# Nanobody edits against a Pseudomonas DUF465 domain-containing protein

The target is a DUF465 domain-containing protein from Pseudomonas, with the sequence: MPVKHDLLADLKLNKEELAQHRSKDPRLHQLLDQYDNVDKEVLAAESALAADGPLRTLKERRLKVKKQIVERLRGL

Starting nanobody (both chains are numbered sequentially, without an antibody numbering scheme): EVQLVESGGGVVQPGGSLRLSCVASRISSRLKHVAWYRQTPGNQRDWLATIFSSGTTLYADSVKGRFTVSRDNAKNTVYLQMNSLRPEDTALYYCRDISHNYWGQGTLVTVSS

Co-folded model of the target and the binder:
């Protein structure tokens, strides 16, 4: 599963470290899949020229998933 | 060449309803993220709504509460249900598969008293 560079920087992990965490933690795996899906939706909405309000709502959902990932990693 | 085909446009009185359909011209082309737009003469195309492959939806404020986008994956079809239509909704309506950048030729909706 591809993870954007910005997410890796925010987590302060390299790709190998994240892959290790992902392989050992099914809940983290699920959260990372959710993040990838909503990130692709944000990109699609931007390409569609969606209005700023709906786009901001979608970006807030992406941020919420990212916060859950951060919380999960810190609790390990 | 793959294109999208809109249908369901027509003439309707104010307060009426129409359901537009969006299908791919080739049966093997699976719709992914689909957006609806409309255009009046002399103006740019306005984004109205998007439905993602997940089923999640987004709406422009101008149509929220009156228009509903939906999908039927078994039929590879996306719909735009338009309720409480107003004369200002008169336009040429387009669908677009954002991921493949496929467009339709449009279907005309006329709302007149």
């Amino acid at each position: 599963m591809p993870v954007k560079h910005d997410l890796l920087a925010d987590l302060k992990l390299n790709k190998e470290e994240l892959a290790q965490h992902r392989s050992k933690d099914p809940r983290l795996h699920q959260l990372l899949d959710q993040y990838d899906n909503v990130d692709k939706e944000v990109l699609a909405a931007e390409s569609a020229l969606a209005a700023d309000g709906p786009l901001r709502t979608l970006k807030e959902r992406r941020l919420k998933v990212k916060k859950q990932i951060v919380e999960r990693l810190r609790g390990l | 060449e793959v294109q999208l085909v809109e249908s369901g446009g027509g003439v309707v009185q104010p307060g009426g309803s129409l359901r537009l359909s969006c299908v791919a011209s080739r049966i093997s082309s699976r719709l992914k993220h689909v957006a609806w737009y409309r255009q009046t003469p002399g103006n740019q195309r306005d984004w109205l709504a998007t439905i993602f492959s997940s089923g999640t939806t987004l709406y422009a404020d101008s149509v929220k509460g009156r228009f509903t986008v939906s999908r039927d994956n078994a039929k590879n079809t996306v719909y735009l249900q338009m309720n409480s239509l107003r004369p200002e909704d008169t336009a040429l309506y387009y669908c677009r598969d954002i991921s493949h950048n496929y467009w339709g030729q449009g279907t005309l909706v006329t709302v007149s008293s």

All structures and outcomes here are computational predictions, and none has been checked by experiment.

## CDR2 beside target E41

Computed for T56R: tighter binding to the target than the starting design. In the binder's CDR2, T56 only grazes target E41 and R61. The longer arginine lies against both and forms a salt bridge with E41. It also brings its positive charge close to that of R61, but the added reach and the pairing with glutamate apparently outweigh any repulsion. This mutant becomes the parent sequence.

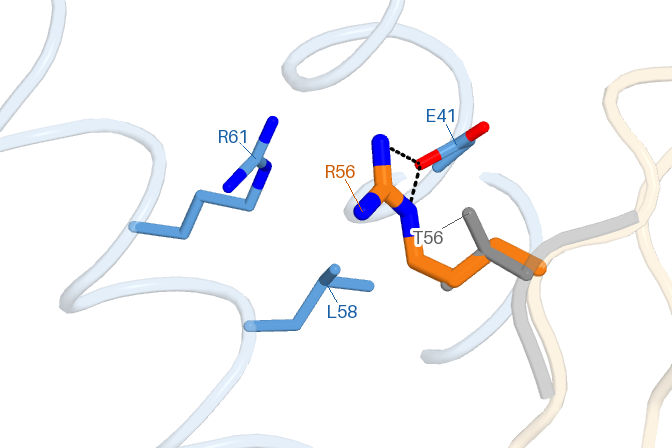
T56R near target E41, L58 and R61, with the old side chain in gray, the new one in orange and the target's residues in blue. Dashes in these pictures mark polar contacts in a single prediction; the text counts only contacts that most of the models share.

The S54G mutant's predicted engagement with the target likely remains about steady. Binder S54, also in CDR2, hydrogen-bonds to target E41, whereas glycine has no side chain and makes no lasting contact. The bond seems dispensable here, perhaps because binder R56 also holds E41. The parent sequence keeps S54.

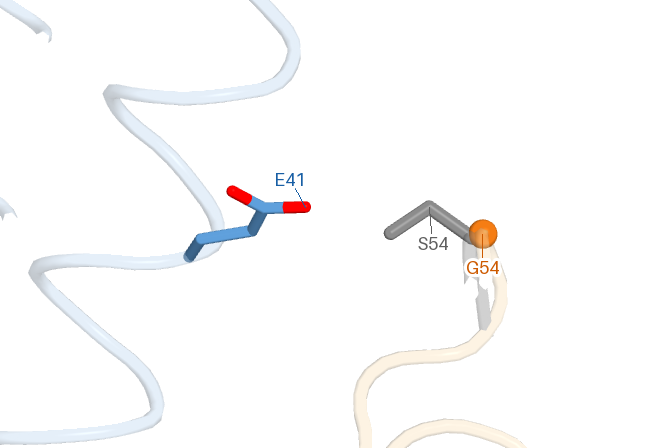
S54G beside target E41.

## The CDR loops along the target helix

Summary line: R96M and predicted binding to the target. Direction: sharply downward. Binder R96, in CDR3, hydrogen-bonds to the backbone of target S47, near the end of a helix. Methionine is long and flexible too, but cannot donate that bond, which may explain the loss. The mutant cannot be placed reliably on the target, so its own contacts are unknown, and the edit is dropped.

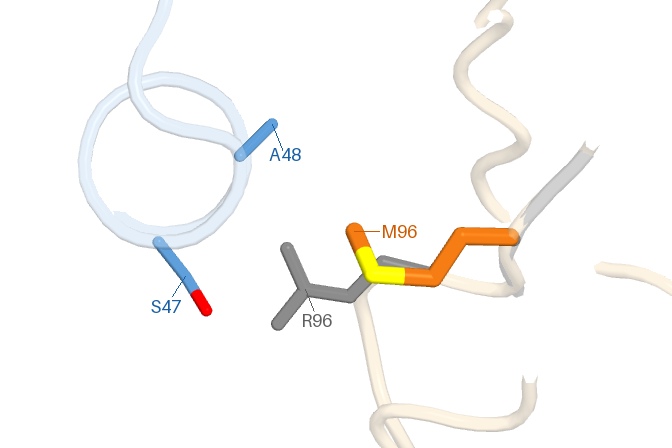
R96M overlaid on the parent's pose, near target S47 and A48.

The model says S29G with S54N greatly weakens the interface with the target. Binder S29, in CDR1, has no persistent target contact, while S54 supplies the hydrogen bond to E41. With both changed, no dependable binding position emerges. Glycine might loosen CDR1, or asparagine might fit poorly beside E41, but the pair does not separate these possibilities. Neither edit is kept.

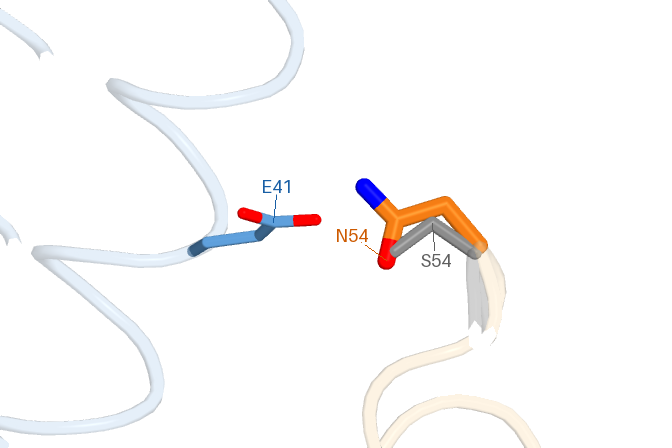
S54N overlaid on the parent's pose, beside target E41.

The I98D mutant is expected to lose much of its affinity for the target. Binder I98, in CDR3, rests against target A44, S47 and A48, a patch of small side chains well suited to a nonpolar partner. Aspartate offers less hydrophobic surface and would put a charge where none of these residues can balance it. That plausibly explains why the mutant finds no settled position. I98 stays.

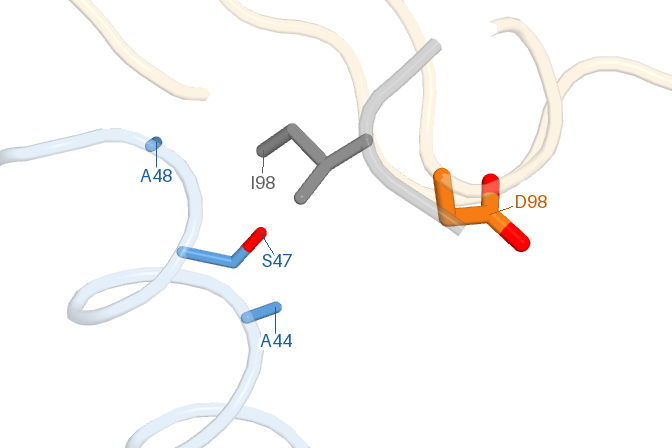
I98D overlaid on the parent's pose, near target A44, S47 and A48.

## Binder F52 and its neighbors

Computed for F52L with R56N: much weaker binding to the target. In the parent sequence, the CDR2 ring of F52 lies against target E41 and L58, and binder R56 bridges to E41. Leucine stays hydrophobic but lacks the flat ring, while asparagine is shorter than arginine and uncharged. The mutant's placement is uncertain, and either change could be responsible. Both are set aside.

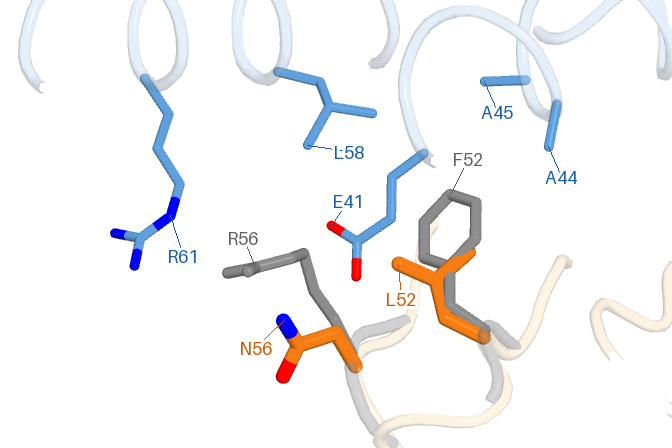
F52L and R56N overlaid on the parent's pose, near target E41, A44, A45, L58 and R61.

The F52N mutant's modelled engagement with the target likely fades severely. Binder R56 is still present, so changing position 52 is enough to leave the complex without a reliable arrangement. A small polar amide is probably a poor substitute for a ring that covers target L58 and the side of E41. The parent sequence retains F52.

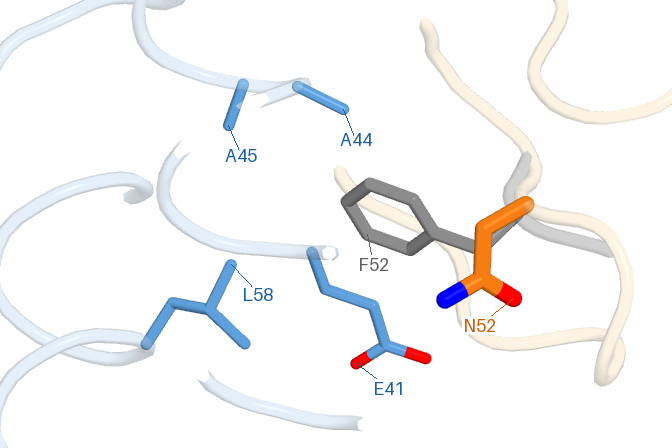
F52N overlaid on the parent's pose, near target E41, A44, A45 and L58.

Summary line: F52R with R56H and predicted binding to the target. Direction: steeply downward. Arginine at binder position 52 could in principle pair with target E41, but it replaces the nonpolar ring beside target L58. Histidine at 56 is shorter than arginine and mostly neutral, making it a poor salt-bridge partner. No trustworthy complex results, and the two effects cannot be told apart. Neither edit goes forward.

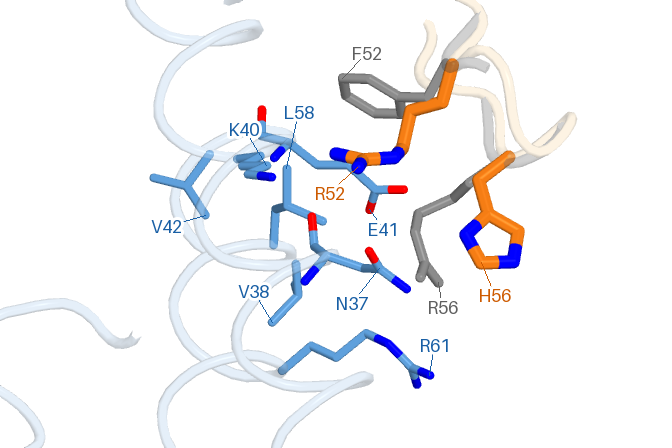
F52R and R56H overlaid on the parent's pose, near target residues including N37, K40, E41, L58 and R61.

The model says H33F with L58A, both in the binder, severely weakens the interface with the target. H33 in CDR1 sits against target A44, and the binder's L58 in CDR2 meets target P54. Phenylalanine enlarges the first side chain and removes its polar atoms, while alanine cuts the second back to a methyl group. Crowding at one site or a gap at the other could explain why no convincing placement remains. The parent sequence is unchanged.

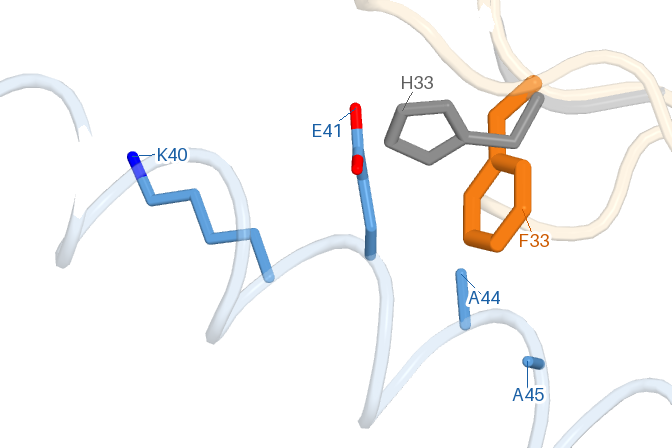
H33F overlaid on the parent's pose, near target K40, E41, A44 and A45.

## The CDR3 edge near target A44

The S99D mutant is predicted to gain affinity for the target. Binder S99, in CDR3, makes no steady contact, and aspartate only brushes target A44. So light a touch does not explain the gain, though an effect on loop shape or overall charge is possible. Unlike its neighbor at 98, this peripheral position accepts an acidic side chain. The parent sequence now carries T56R and S99D.

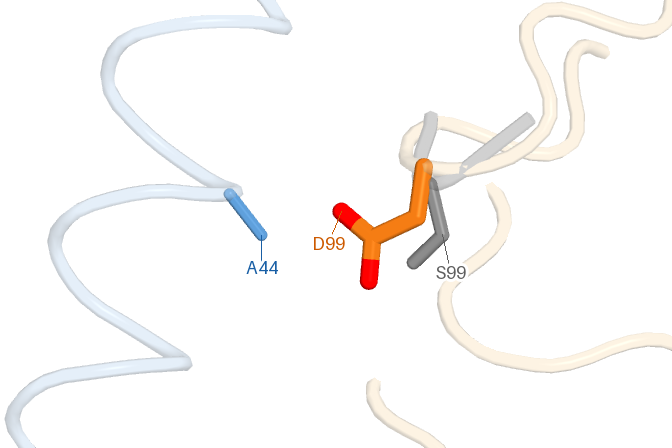
S99D beside target A44.

Computed for S54H with I98Y: far weaker binding to the target. Both edits introduce bulky rings into the binder, one replacing the serine bonded to target E41, the other the isoleucine against target A44, S47 and A48. The mutant has no well-defined position on the target. Tyrosine may be too large to sit so close to the helix, but histidine could equally be the cause. Both edits are discarded.

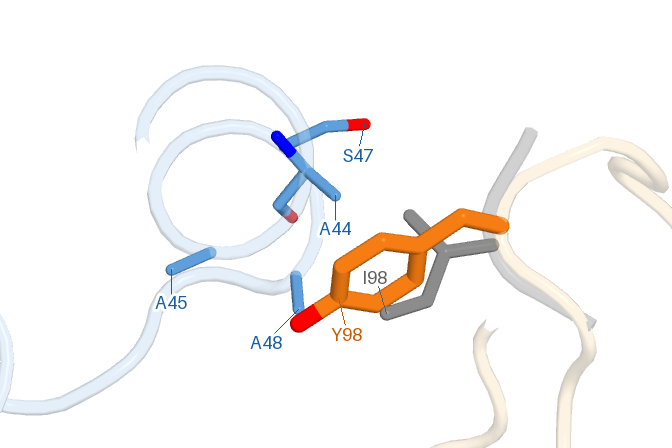
I98Y overlaid on the parent's pose, near target A44, A45, S47 and A48.

## The CDR2 hairpin and its flanks

With S54G made again, now alongside D99, the mutant's predicted engagement with the target likely fades sharply. The binder gives up its serine hydrogen bond to target E41, and this time no reliable placement is found. The same edit was about neutral before S99D, and the contacts do not explain the difference. Its effect may depend on the surrounding sequence, or the prediction may be fragile here. The edit is not adopted.

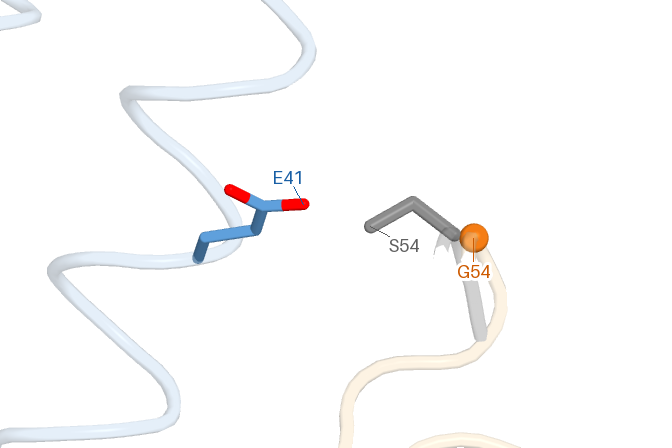
S54G overlaid on the parent's pose, beside target E41.

Summary line: F52G and predicted binding to the target. Direction: strongly downward. Glycine removes the whole binder side chain that lies against target E41 and L58, and the complex becomes poorly defined. Every mutant that replaces F52, alone or with another edit, fares far worse, which suggests that the broad nonpolar ring is an anchor. F52 remains.

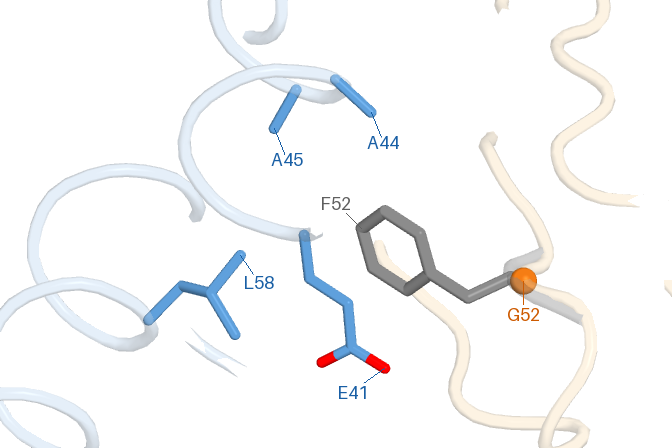
F52G overlaid on the parent's pose, near target E41, A44, A45 and L58.

The model says T50V with S54G strengthens the interface with the target. Binder T50, in CDR2, lightly touches target A48, and S54 bonds to target E41. Neither V50 nor G54 keeps a steady contact, so the contacts do not account for the improvement. Since S54G alone does far worse on this same parent sequence, T50V makes the difference when G54 is present, although it is never tried alone. Valine swaps threonine's hydroxyl for a methyl group and might help settle the binder's own structure. Both edits join the parent sequence.

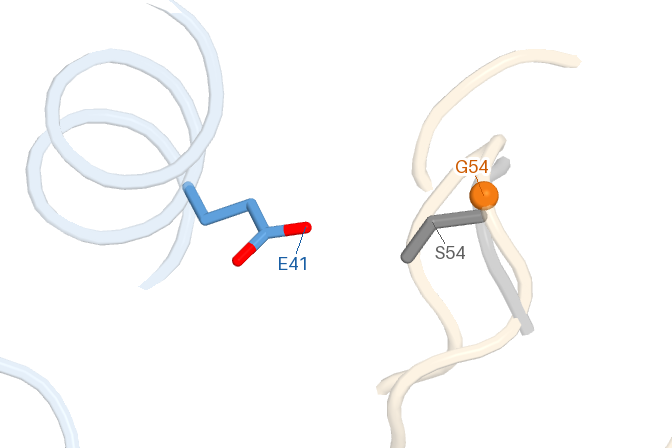
S54G beside target E41.

The Y59H mutant is expected to keep roughly the affinity of the parent sequence. At this CDR2 position, tyrosine and histidine alike only skim target P54. Elsewhere, binder F52 picks up contact with target A45, and the binder's L58 with the target's L58, but these additions bring no clear benefit. The parent sequence keeps Y59.

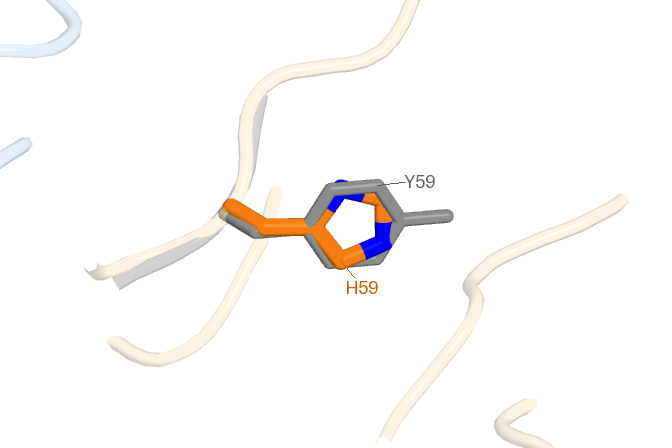
Close-up of the binder's Y59H edit.

Computed for L58I in the binder: essentially unaltered binding to the target. Leucine rests against target P54, and isoleucine holds that contact while also reaching the target's L58. The two side chains have the same size and similar hydrophobicity, so either appears to suit this nonpolar patch. The edit is not carried forward.

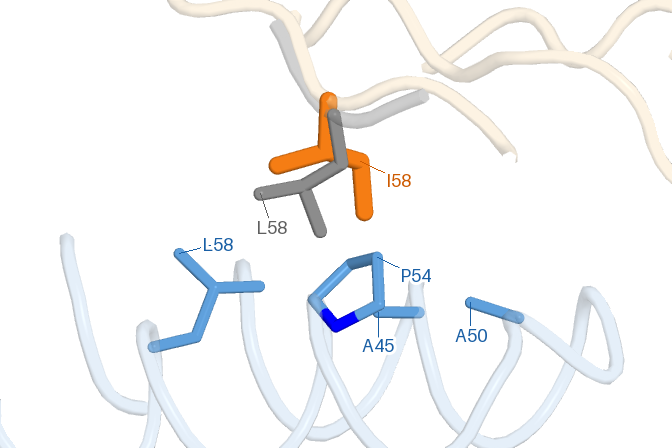
Binder L58I near target A45, A50, P54 and L58.

## The whole interface

The best design overall carries T50V, S54G, T56R and S99D. It is predicted to bind far better than the starting nanobody, with moderate confidence in the modelled interface.

Final sequence: EVQLVESGGGVVQPGGSLRLSCVASRISSRLKHVAWYRQTPGNQRDWLAVIFSGGRTLYADSVKGRFTVSRDNAKNTVYLQMNSLRPEDTALYYCRDIDHNYWGQGTLVTVSS

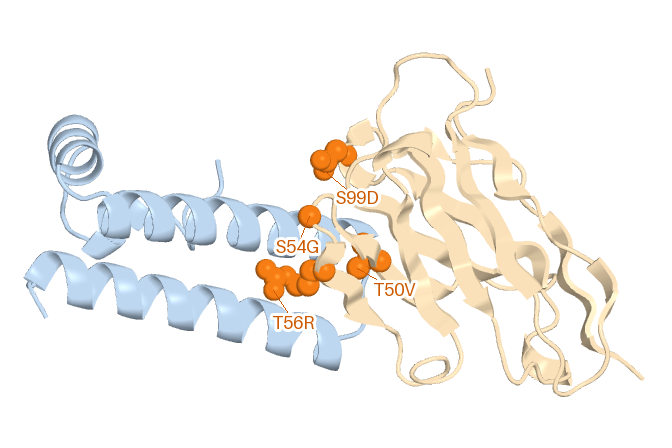
The final complex, with the target in pale blue, the binder in pale orange and side chains that differ from the start as orange spheres.

The predictions favor a binder that covers the target's alanine-rich helix and adjoining loop with nonpolar side chains, supported by well-placed polar bonds. Around target E41, they favor an aromatic ring at binder position 52, also covering target L58, and a long, positive side chain at 56, even with target R61 nearby. In CDR3, they favor a hydrogen-bond donor such as R96 for the backbone of target S47, and a medium-sized hydrophobe such as I98 against target A44, S47 and A48.

Binder H33 meets target A44, and either leucine or isoleucine at binder position 58 serves target P54. In the framework, Y37 bonds to the backbone of target A48, and W47 lies across target L49, A50, A51 and P54, though neither is tested by an edit. Aspartate at 99 and the pairing of V50 with G54 are also favored, for reasons the contacts leave open.

The predictions argue against shrinking binder F52 or making it polar, removing the donor at 96, placing a negative charge at 98, and assuming that G54 will be tolerated regardless of the rest of the sequence.